Substitutions in a nanobody designed against PemK

The target was the growth inhibitor PemK from Arcobacteraceae: MNILQYNIYTFNSENSEEMIYAVVLSPNEMNEVLKTVIVAPLCNQCDITPTTFLIDDITRVRLDQITTIEKINVDNYIAKINDSQIQKIKNTLDEMLIK

The starting binder was a nanobody (VHH) of 117 residues: QVQLQESGGGLVQPGGSLRLSCAASGSISSRTIRGWYRQAPGKQRELVAAIGSDDHTNYADSVKGRFTISRDNAKNTVYLQMNSLKPEDTAVYYCTADDLSRMTRYWGQGTQVTVSS

Computed backbone of the complex, before any changes:
């Protein structure tokens, strides 16, 4: 399965029977070459904060919980996020990590 | 809250075709992702095909070019068209619905597909 930046996937969890829902943040050049991808997990019941915000009516992305997951753990493609949501992620990462 | 029922499995010869159907009952949101997994005896369950809410499709490498997933939203039904079947396609096929709003996967009861001469 090709894993693409700003797409949402499910990943198998080694520590739980539950699937991890996450948006891929790493660029496609890295996704093609490395064994891992960089992701931000999704949640439905976490508080809205400057680093945790809605990507649809209910689902939130947690940019303060960025992690790496091995590509062998990818399970299924779920969705892509729209351009305005991508831009908000980029702006937030810029504030958190660059500025 | 969501129930999934597979149909269309059976015995078929190598090179043959089958079409699986998965009807969903209950409330299905527009963000529901539909898929097919299969499990052969003694093997782990694996993804076969999935179709996202944006109609994006994904296939296991072992079935690309032979299997096609599609859906009919009016009937809340997804289909798996399986062509050029091989003995290694023998498995129980399960349909799934991933409800992103609840971050929960629903499973059907499974339908047997047997490819044998």
């Amino acid at each position: 399965m090709n894993i693409l930046q700003y797409n949402i996937y499910t990943f198998n969890s080694e520590n739980s029977e539950e699937m991890i829902y996450a948006v891929v943040l790493s660029p496609n050049e890295m996704n093609e070459v490395l064994k891992t991808v960089i992701v931000a997990p999704l949640c439905n019941q976490c508080d809205i904060t400057p680093t945790t915000f809605l990507i649809d009516d209910i689902t939130r992305v947690r940019l303060d919980q960025i992690t790496t997951i091995e590509k062998i753990n990818v399970d299924n493609y779920i969705a892509k996020i729209n351009d305005s949501q991508i831009q908000k992620i980029k702006n937030t990462l810029d504030e958190m990590l660059i500025k | 809250q969501v129930q999934l029922q597979e149909s269309g499995g059976g015995l078929v010869q190598p090179g043959g075709s089958l079409r699986l159907s998965c009807a969903a009952s209950g409330s299905i949101s527009s963000r529901t992702i539909r898929g097919w997994y299969r499990q052969a005896p003694g093997k782990q369950r694996e993804l076969v095909a999935a179709i996202g809410s944006d109609d994006h499709t994904n296939y296991a490498d072992s079935v690309k070019g032979r299997f096609t997933i599609s859906r009919d939203n009016a009937k809340n039904t997804v289909y798996l068209q399986m062509n050029s079947l091989k003995p290694e396609d023998t498995a129980v096929y399960y349909c799934t619905a991933d409800d992103l709003s609840r971050m929960t996967r629903y499973w059907g009861q499974g339908t047997q597909v047997t490819v044998s001469s």

The site combined strands of the target, carrying Y21, L42, C43 and the stretch from D75 to K80, with loops carrying N44 and D56 to T59. Numbering ran sequentially along each chain, not by an antibody scheme. All structures and changes in binding were computed, not measured.

At the start, the binder's CDR3 laid D98 and L100 against target I78 and M103 against target Y21, L42, C43 and N44, while its R105 formed a salt bridge with target D75. Framework residue Y37 hydrogen-bonded to that same aspartate. In CDR1, R31 paired with target D56 and I33 touched target I78. Each variant was made from the best design so far, called the working design, and compared with it.

As a result of H56Y and R105H, much of the predicted affinity toward the target was lost. Binder H56 in CDR2 had rested on target Y77, and R105 had paired with target D75. Histidine is shorter than arginine and mostly uncharged, so it probably could not keep that salt bridge. However, the variant could not be placed reliably on the target, and neither substitution could be blamed alone.

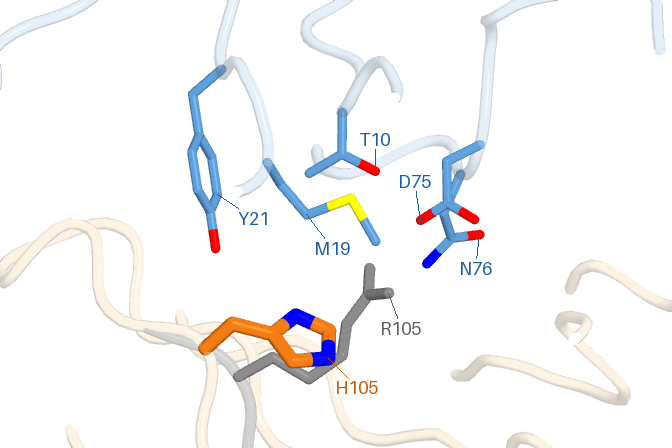
Binder R105H, with the old side chain in gray, the new one in orange, and target T10, M19, Y21, D75 and N76 in blue. Dashes in these pictures mark polar contacts in a single prediction; the text follows the consensus of the predictions, so the two can differ.

The mutant carrying T32A and M103L showed enhanced predicted binding and became the working design. Position 32 in CDR1 made no lasting contact in either form. L103 kept methionine's packing against target Y21, L42 and C43, though not N44, and its less flexible side chain may have suited this largely nonpolar patch. Binder D98 gained a hydrogen bond to target Y21, and binder L100 traded its packing for a backbone hydrogen bond to target T59, while the CDR1 salt bridge disappeared.

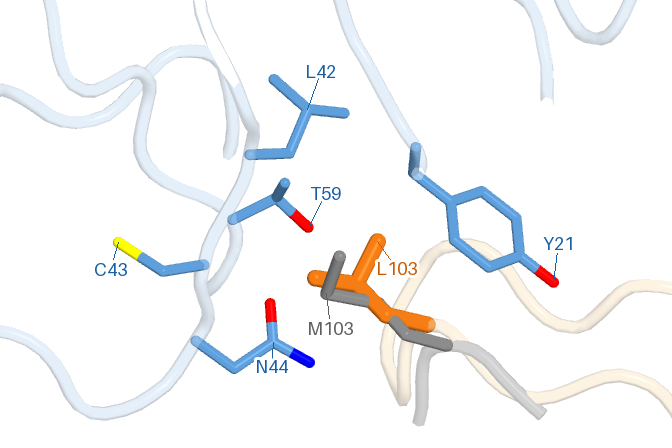
Binder M103L beside target Y21, L42, C43, N44 and T59.

Binding to the target after A50R and L100V was predicted to be greatly reduced. Binder A50 in CDR2 had only grazed target N76, and the L100 backbone had bonded to target T59. No dependable complex emerged. A long, charged arginine may have crowded the interface, or valine, which branches next to the backbone, may have distorted CDR3.

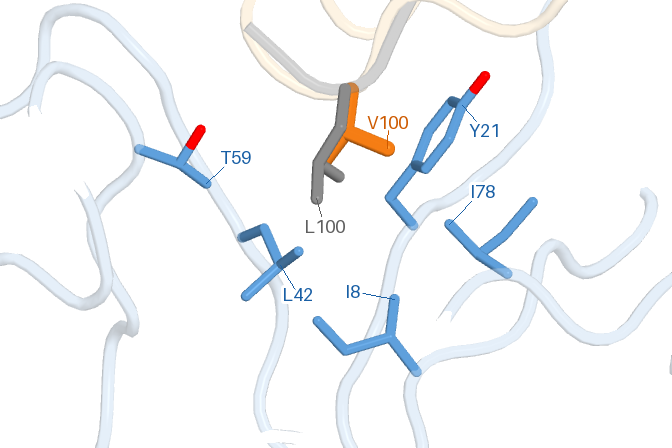
Binder L100V among target I8, Y21, L42, T59 and I78.

L100I, T104V and R105H, when placed in the working design, shifted predicted binding sharply for the worse. These CDR3 positions had supplied backbone hydrogen bonds to target T59 and Y21, along with the arginine's links to target T10 and D75. The new binding arrangement was uncertain. A second failure involving R105H cast suspicion on the loss of arginine, although that substitution again had company.

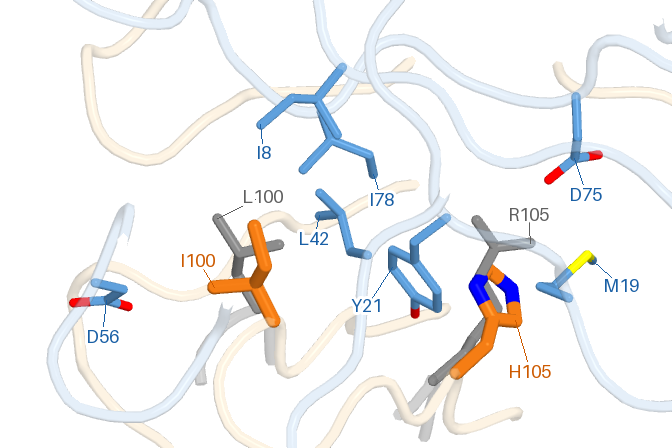
Binder L100I and R105H with target I8, M19, Y21, D75 and I78.

As a result of L100Q and S101T, predicted affinity fell steeply. Binder Q100 lost the backbone bond to target T59 and merely brushed the surface, and binder D98 stopped packing against target Y21 and I78. T101 kept serine's backbone bond to target N44 and added contact with target I58. The polar glutamine, in a rather nonpolar neighbourhood, therefore seemed the likelier cause.

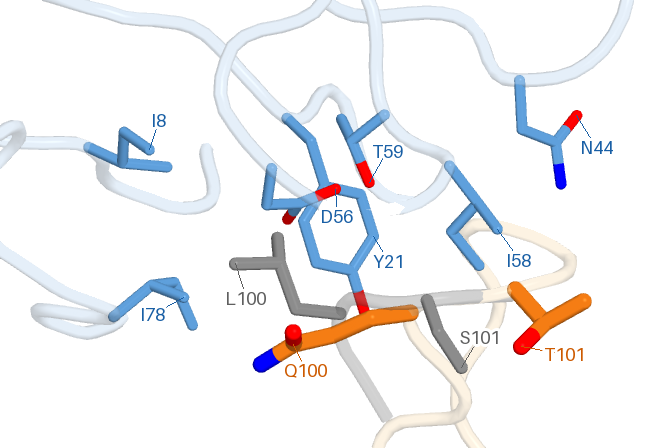
Binder L100Q and S101T near target N44, D56, I58, T59 and I78.

In the L103N mutant, predicted target binding was severely diminished. Leucine had covered target Y21, L42 and C43, whereas asparagine reached only Y21. Hydrogen bonds from binder D54 to target Y77 and from binder L100 to target T59 also vanished. Because this substitution came alone, it gave direct evidence that position 103 mattered, probably because a short, polar amide covered the hydrophobic patch poorly.

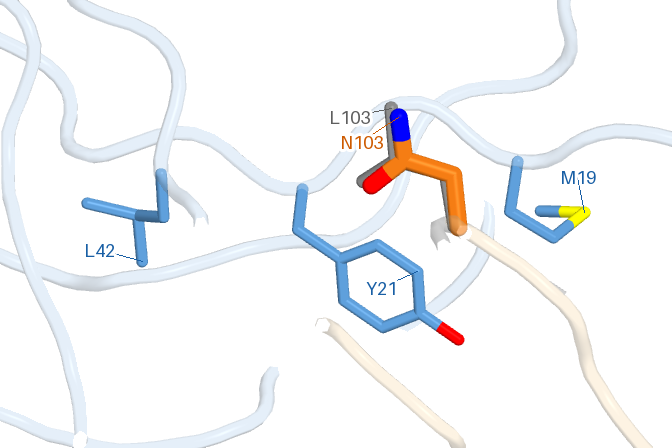
Binder L103N, with the old binder overlaid on the new pose, beside target M19, Y21 and L42.

Binding after H56I and T104V was predicted to improve, and both were carried forward. Binder I56 lay against target Y77 as histidine had, perhaps offering the ring a more hydrophobic partner. V104 kept the backbone hydrogen bond to target Y21, which did not require threonine's hydroxyl, and binder L100 regained its contact with target I78. The benefit could not be divided between the substitutions.

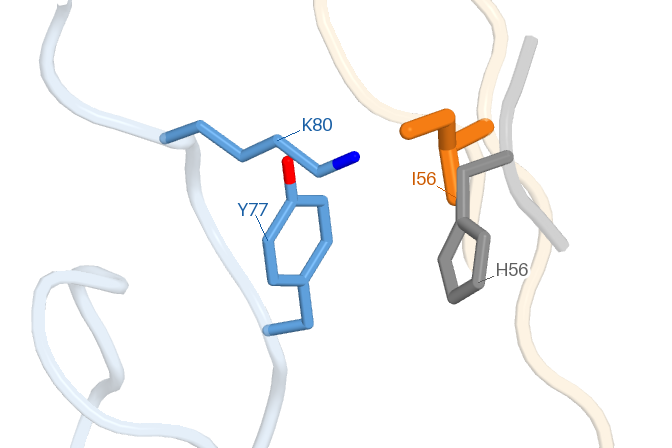
Binder H56I next to target Y77 and K80.

L103G and R105K, when introduced into the working design, moved predicted binding in a strongly unfavorable direction. Binder L103 had by then been touching target Y21, L42, C43 and N44, and binder R105 had engaged target T10, M19 and D75. Glycine offered no side chain for packing, and lysine kept the charge without arginine's broad hydrogen-bonding group. Either could have been responsible, and the variant had no reliable structure to inspect.

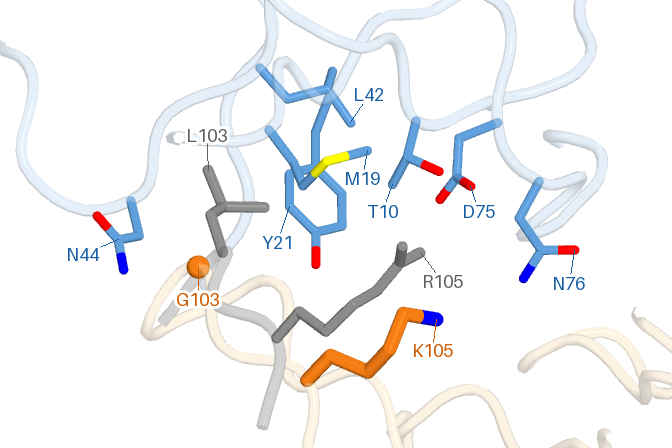
Binder R105K and L103G with target T10, M19, Y21, L42, N44 and D75.

As a result of N58Y and L103M, a large amount of predicted affinity was lost. In CDR2, N58 had lightly touched target N76 and Y77, whereas the bulkier tyrosine met target M1. Methionine at 103 contacted the same residues as leucine. Binder R102 gained a backbone bond to target N44, but binder V104 lost its own to target Y21, suggesting that CDR3 had shifted. The result fitted a preference for leucine without isolating it.

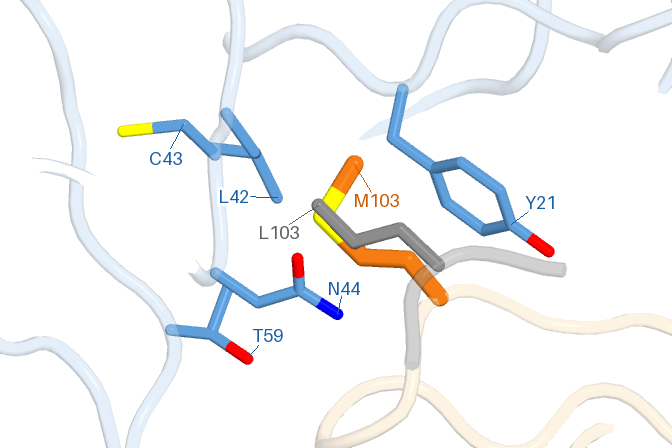
Binder L103M alongside target Y21, L42, C43, N44 and T59.

The G52A mutant had enhanced computed binding and became the working design. Glycine at this CDR2 position had hardly reached target I78, while alanine packed against target Y77. With no other contact changes, the added methyl group plausibly filled a small gap, and it may also have steadied the loop by restricting the backbone.

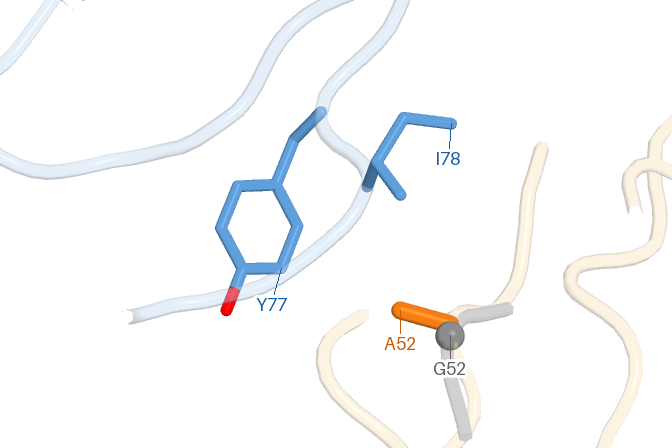
Binder G52A beside target Y77 and I78.

Binding after D54N, L103V and V104A was predicted to be much weaker. Binder D54 in CDR2 had both touched and hydrogen-bonded to target Y77, but the neutral asparagine held no stable contact, perhaps because it was a weaker acceptor. V103 and A104 kept their predecessors' partners, although smaller side chains may have packed less fully. New CDR3 contacts with target I58 and T59 did not compensate.

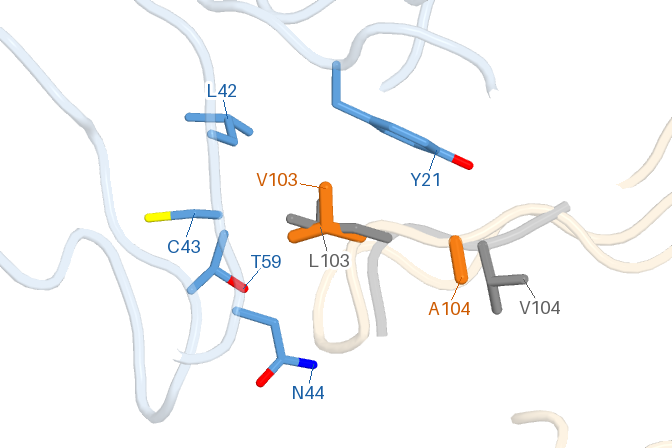
Binder L103V and V104A near target Y21, L42, C43, N44 and T59.

T57I and S101R, when placed in the working design, left predicted binding about where it was, and the variant was not kept. Binder position 57 in CDR2 had no persistent partner before or after. R101 retained the backbone bond to target N44 and added a salt bridge with target D57 and packing against target I58. These contacts brought no evident net gain, possibly because ordering and desolvating an arginine has a cost.

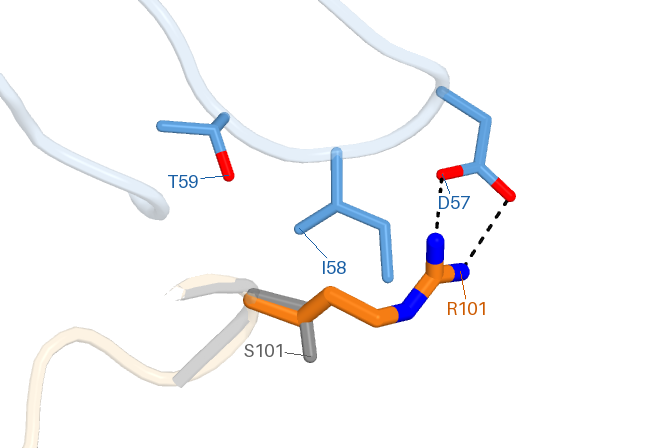
Binder S101R with target D57, I58 and T59.

As a result of L100I and L103H, modelled affinity dropped markedly. Binder I100 still touched target I78 but lost the backbone bond to target T59. H103 kept leucine's neighbours and even hydrogen-bonded to target N44. Binder D98, however, lost its hold on target Y21 and I78, so the altered branching or the polar ring may have displaced that part of CDR3.

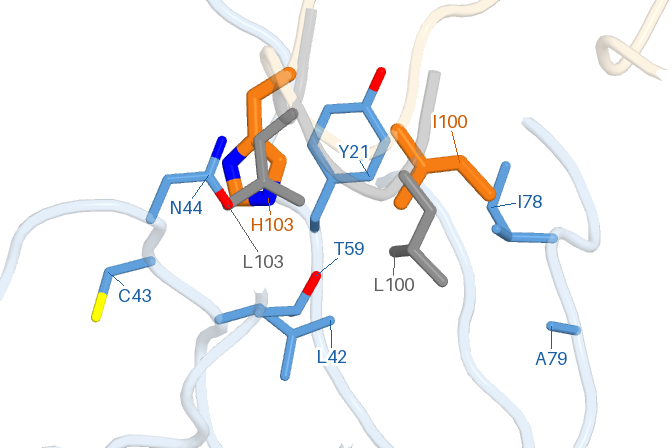
Binder L103H and L100I among target Y21, L42, N44, T59 and I78.

In the mutant combining A52L, D54I and S101L, predicted binding was greatly diminished. Binder A52 and D54 had both lain against target Y77, and the S101 backbone had bonded to target N44. Leucine may have been too large for position 52, and an isoleucine side chain could not replace aspartate's hydrogen bond. With no trustworthy model of the complex, both explanations remained conjecture.

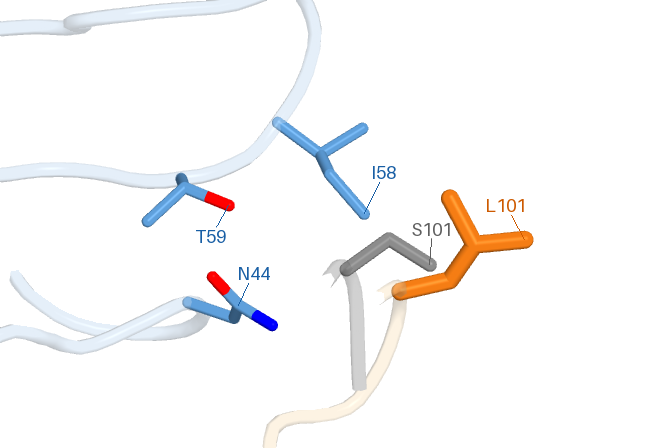
Binder S101L near target N44, I58 and T59.

Binding after D54R and S101T was computed to be far poorer. Binder R54, longer than aspartate and opposite in charge, lost the hydrogen bond and packing with target Y77. T101 again kept the backbone bond to target N44 and touched target I58. The contacts pointed to position 54, although threonine at 101 had appeared only in poorer variants and could not be cleared.

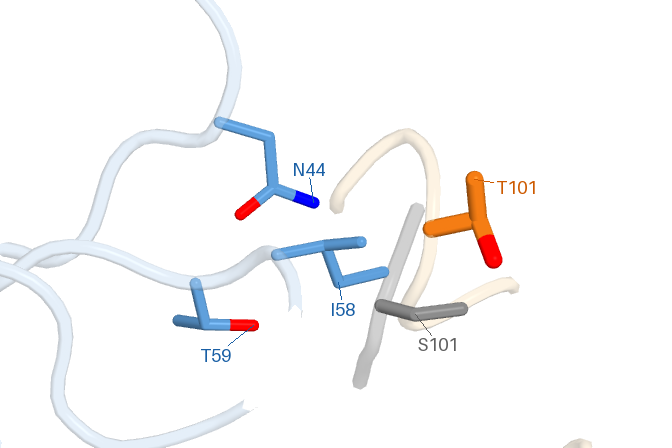
Binder S101T beside target N44, I58 and T59.

I33A, T57I and S101R, when added to the working design, shifted predicted binding favorably, and all three were kept. Binder I57 again had no steady partner, and R101 again reached target D57 and I58. In CDR1, A33 still touched target I78. That target residue now also met binder A52 and hydrogen-bonded to binder S53, including backbone to backbone. Since the other two substitutions together had been neutral, I33A appeared decisive in this setting, perhaps because a smaller side chain let CDR2 approach the target strand.

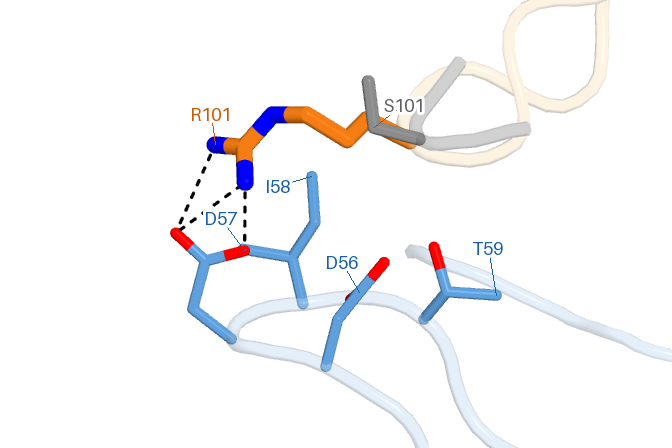
Binder S101R alongside target D56, D57, I58 and T59.

As a result of D98T, predicted affinity declined. Threonine at this CDR3 position stayed against target I78 but lost aspartate's hydrogen bond and packing with target Y21. Binder L100 also left that tyrosine, and binder R105 lost its bond to target T10, while binder N58 picked up target M1. The carboxylate had probably helped to organize CDR3 around the tyrosine in a way that threonine's shorter, neutral side chain could not.

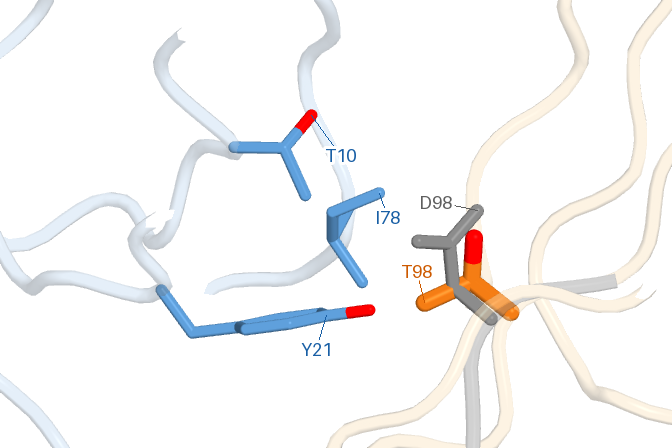
Binder D98T with target T10, Y21 and I78.

The best design overall carried T32A, I33A, G52A, H56I, T57I, S101R, M103L and T104V. It was predicted to bind far better than the starting nanobody, and its interface was modelled with confidence.

Its sequence was: QVQLQESGGGLVQPGGSLRLSCAASGSISSRAARGWYRQAPGKQRELVAAIASDDIINYADSVKGRFTISRDNAKNTVYLQMNSLKPEDTAVYYCTADDLRRLVRYWGQGTQVTVSS

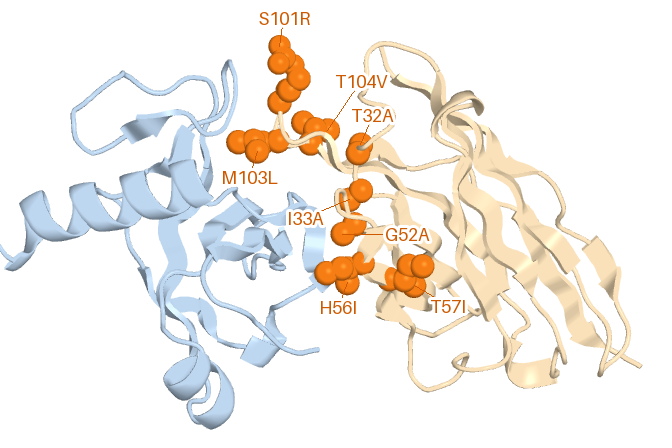
The whole final complex, with the target in pale blue, the binder in pale orange, and side chains that differ from the start as orange spheres.

The predictions favored a CDR3 fitted closely around target Y21. That meant aspartate at binder position 98 to hydrogen-bond with the tyrosine, leucine at 100 against target I8, Y21 and I78, and leucine at 103 over target Y21, L42 and C43. Arginine at 105 linked target T10, M19 and D75, with framework Y37 also holding that aspartate. Binder positions 101, 102 and 104 bonded through their backbones, and arginine at 101 added a salt bridge with no demonstrated benefit of its own.

Around target Y77 and I78, the predictions favored small alanines at binder positions 33 and 52, with S53 bonding to the target backbone, aspartate retained at 54 and a nonpolar isoleucine at 56. They disfavored asparagine at 103 and threonine at 98, each tested alone. Every variant that replaced binder D54, L100, L103 or R105, or added a large side chain at 50, 52 or 58, also fared far worse, although nearly all of those carried several substitutions. New contacts at the rim generally failed to make up for disturbing those with the target's tyrosines.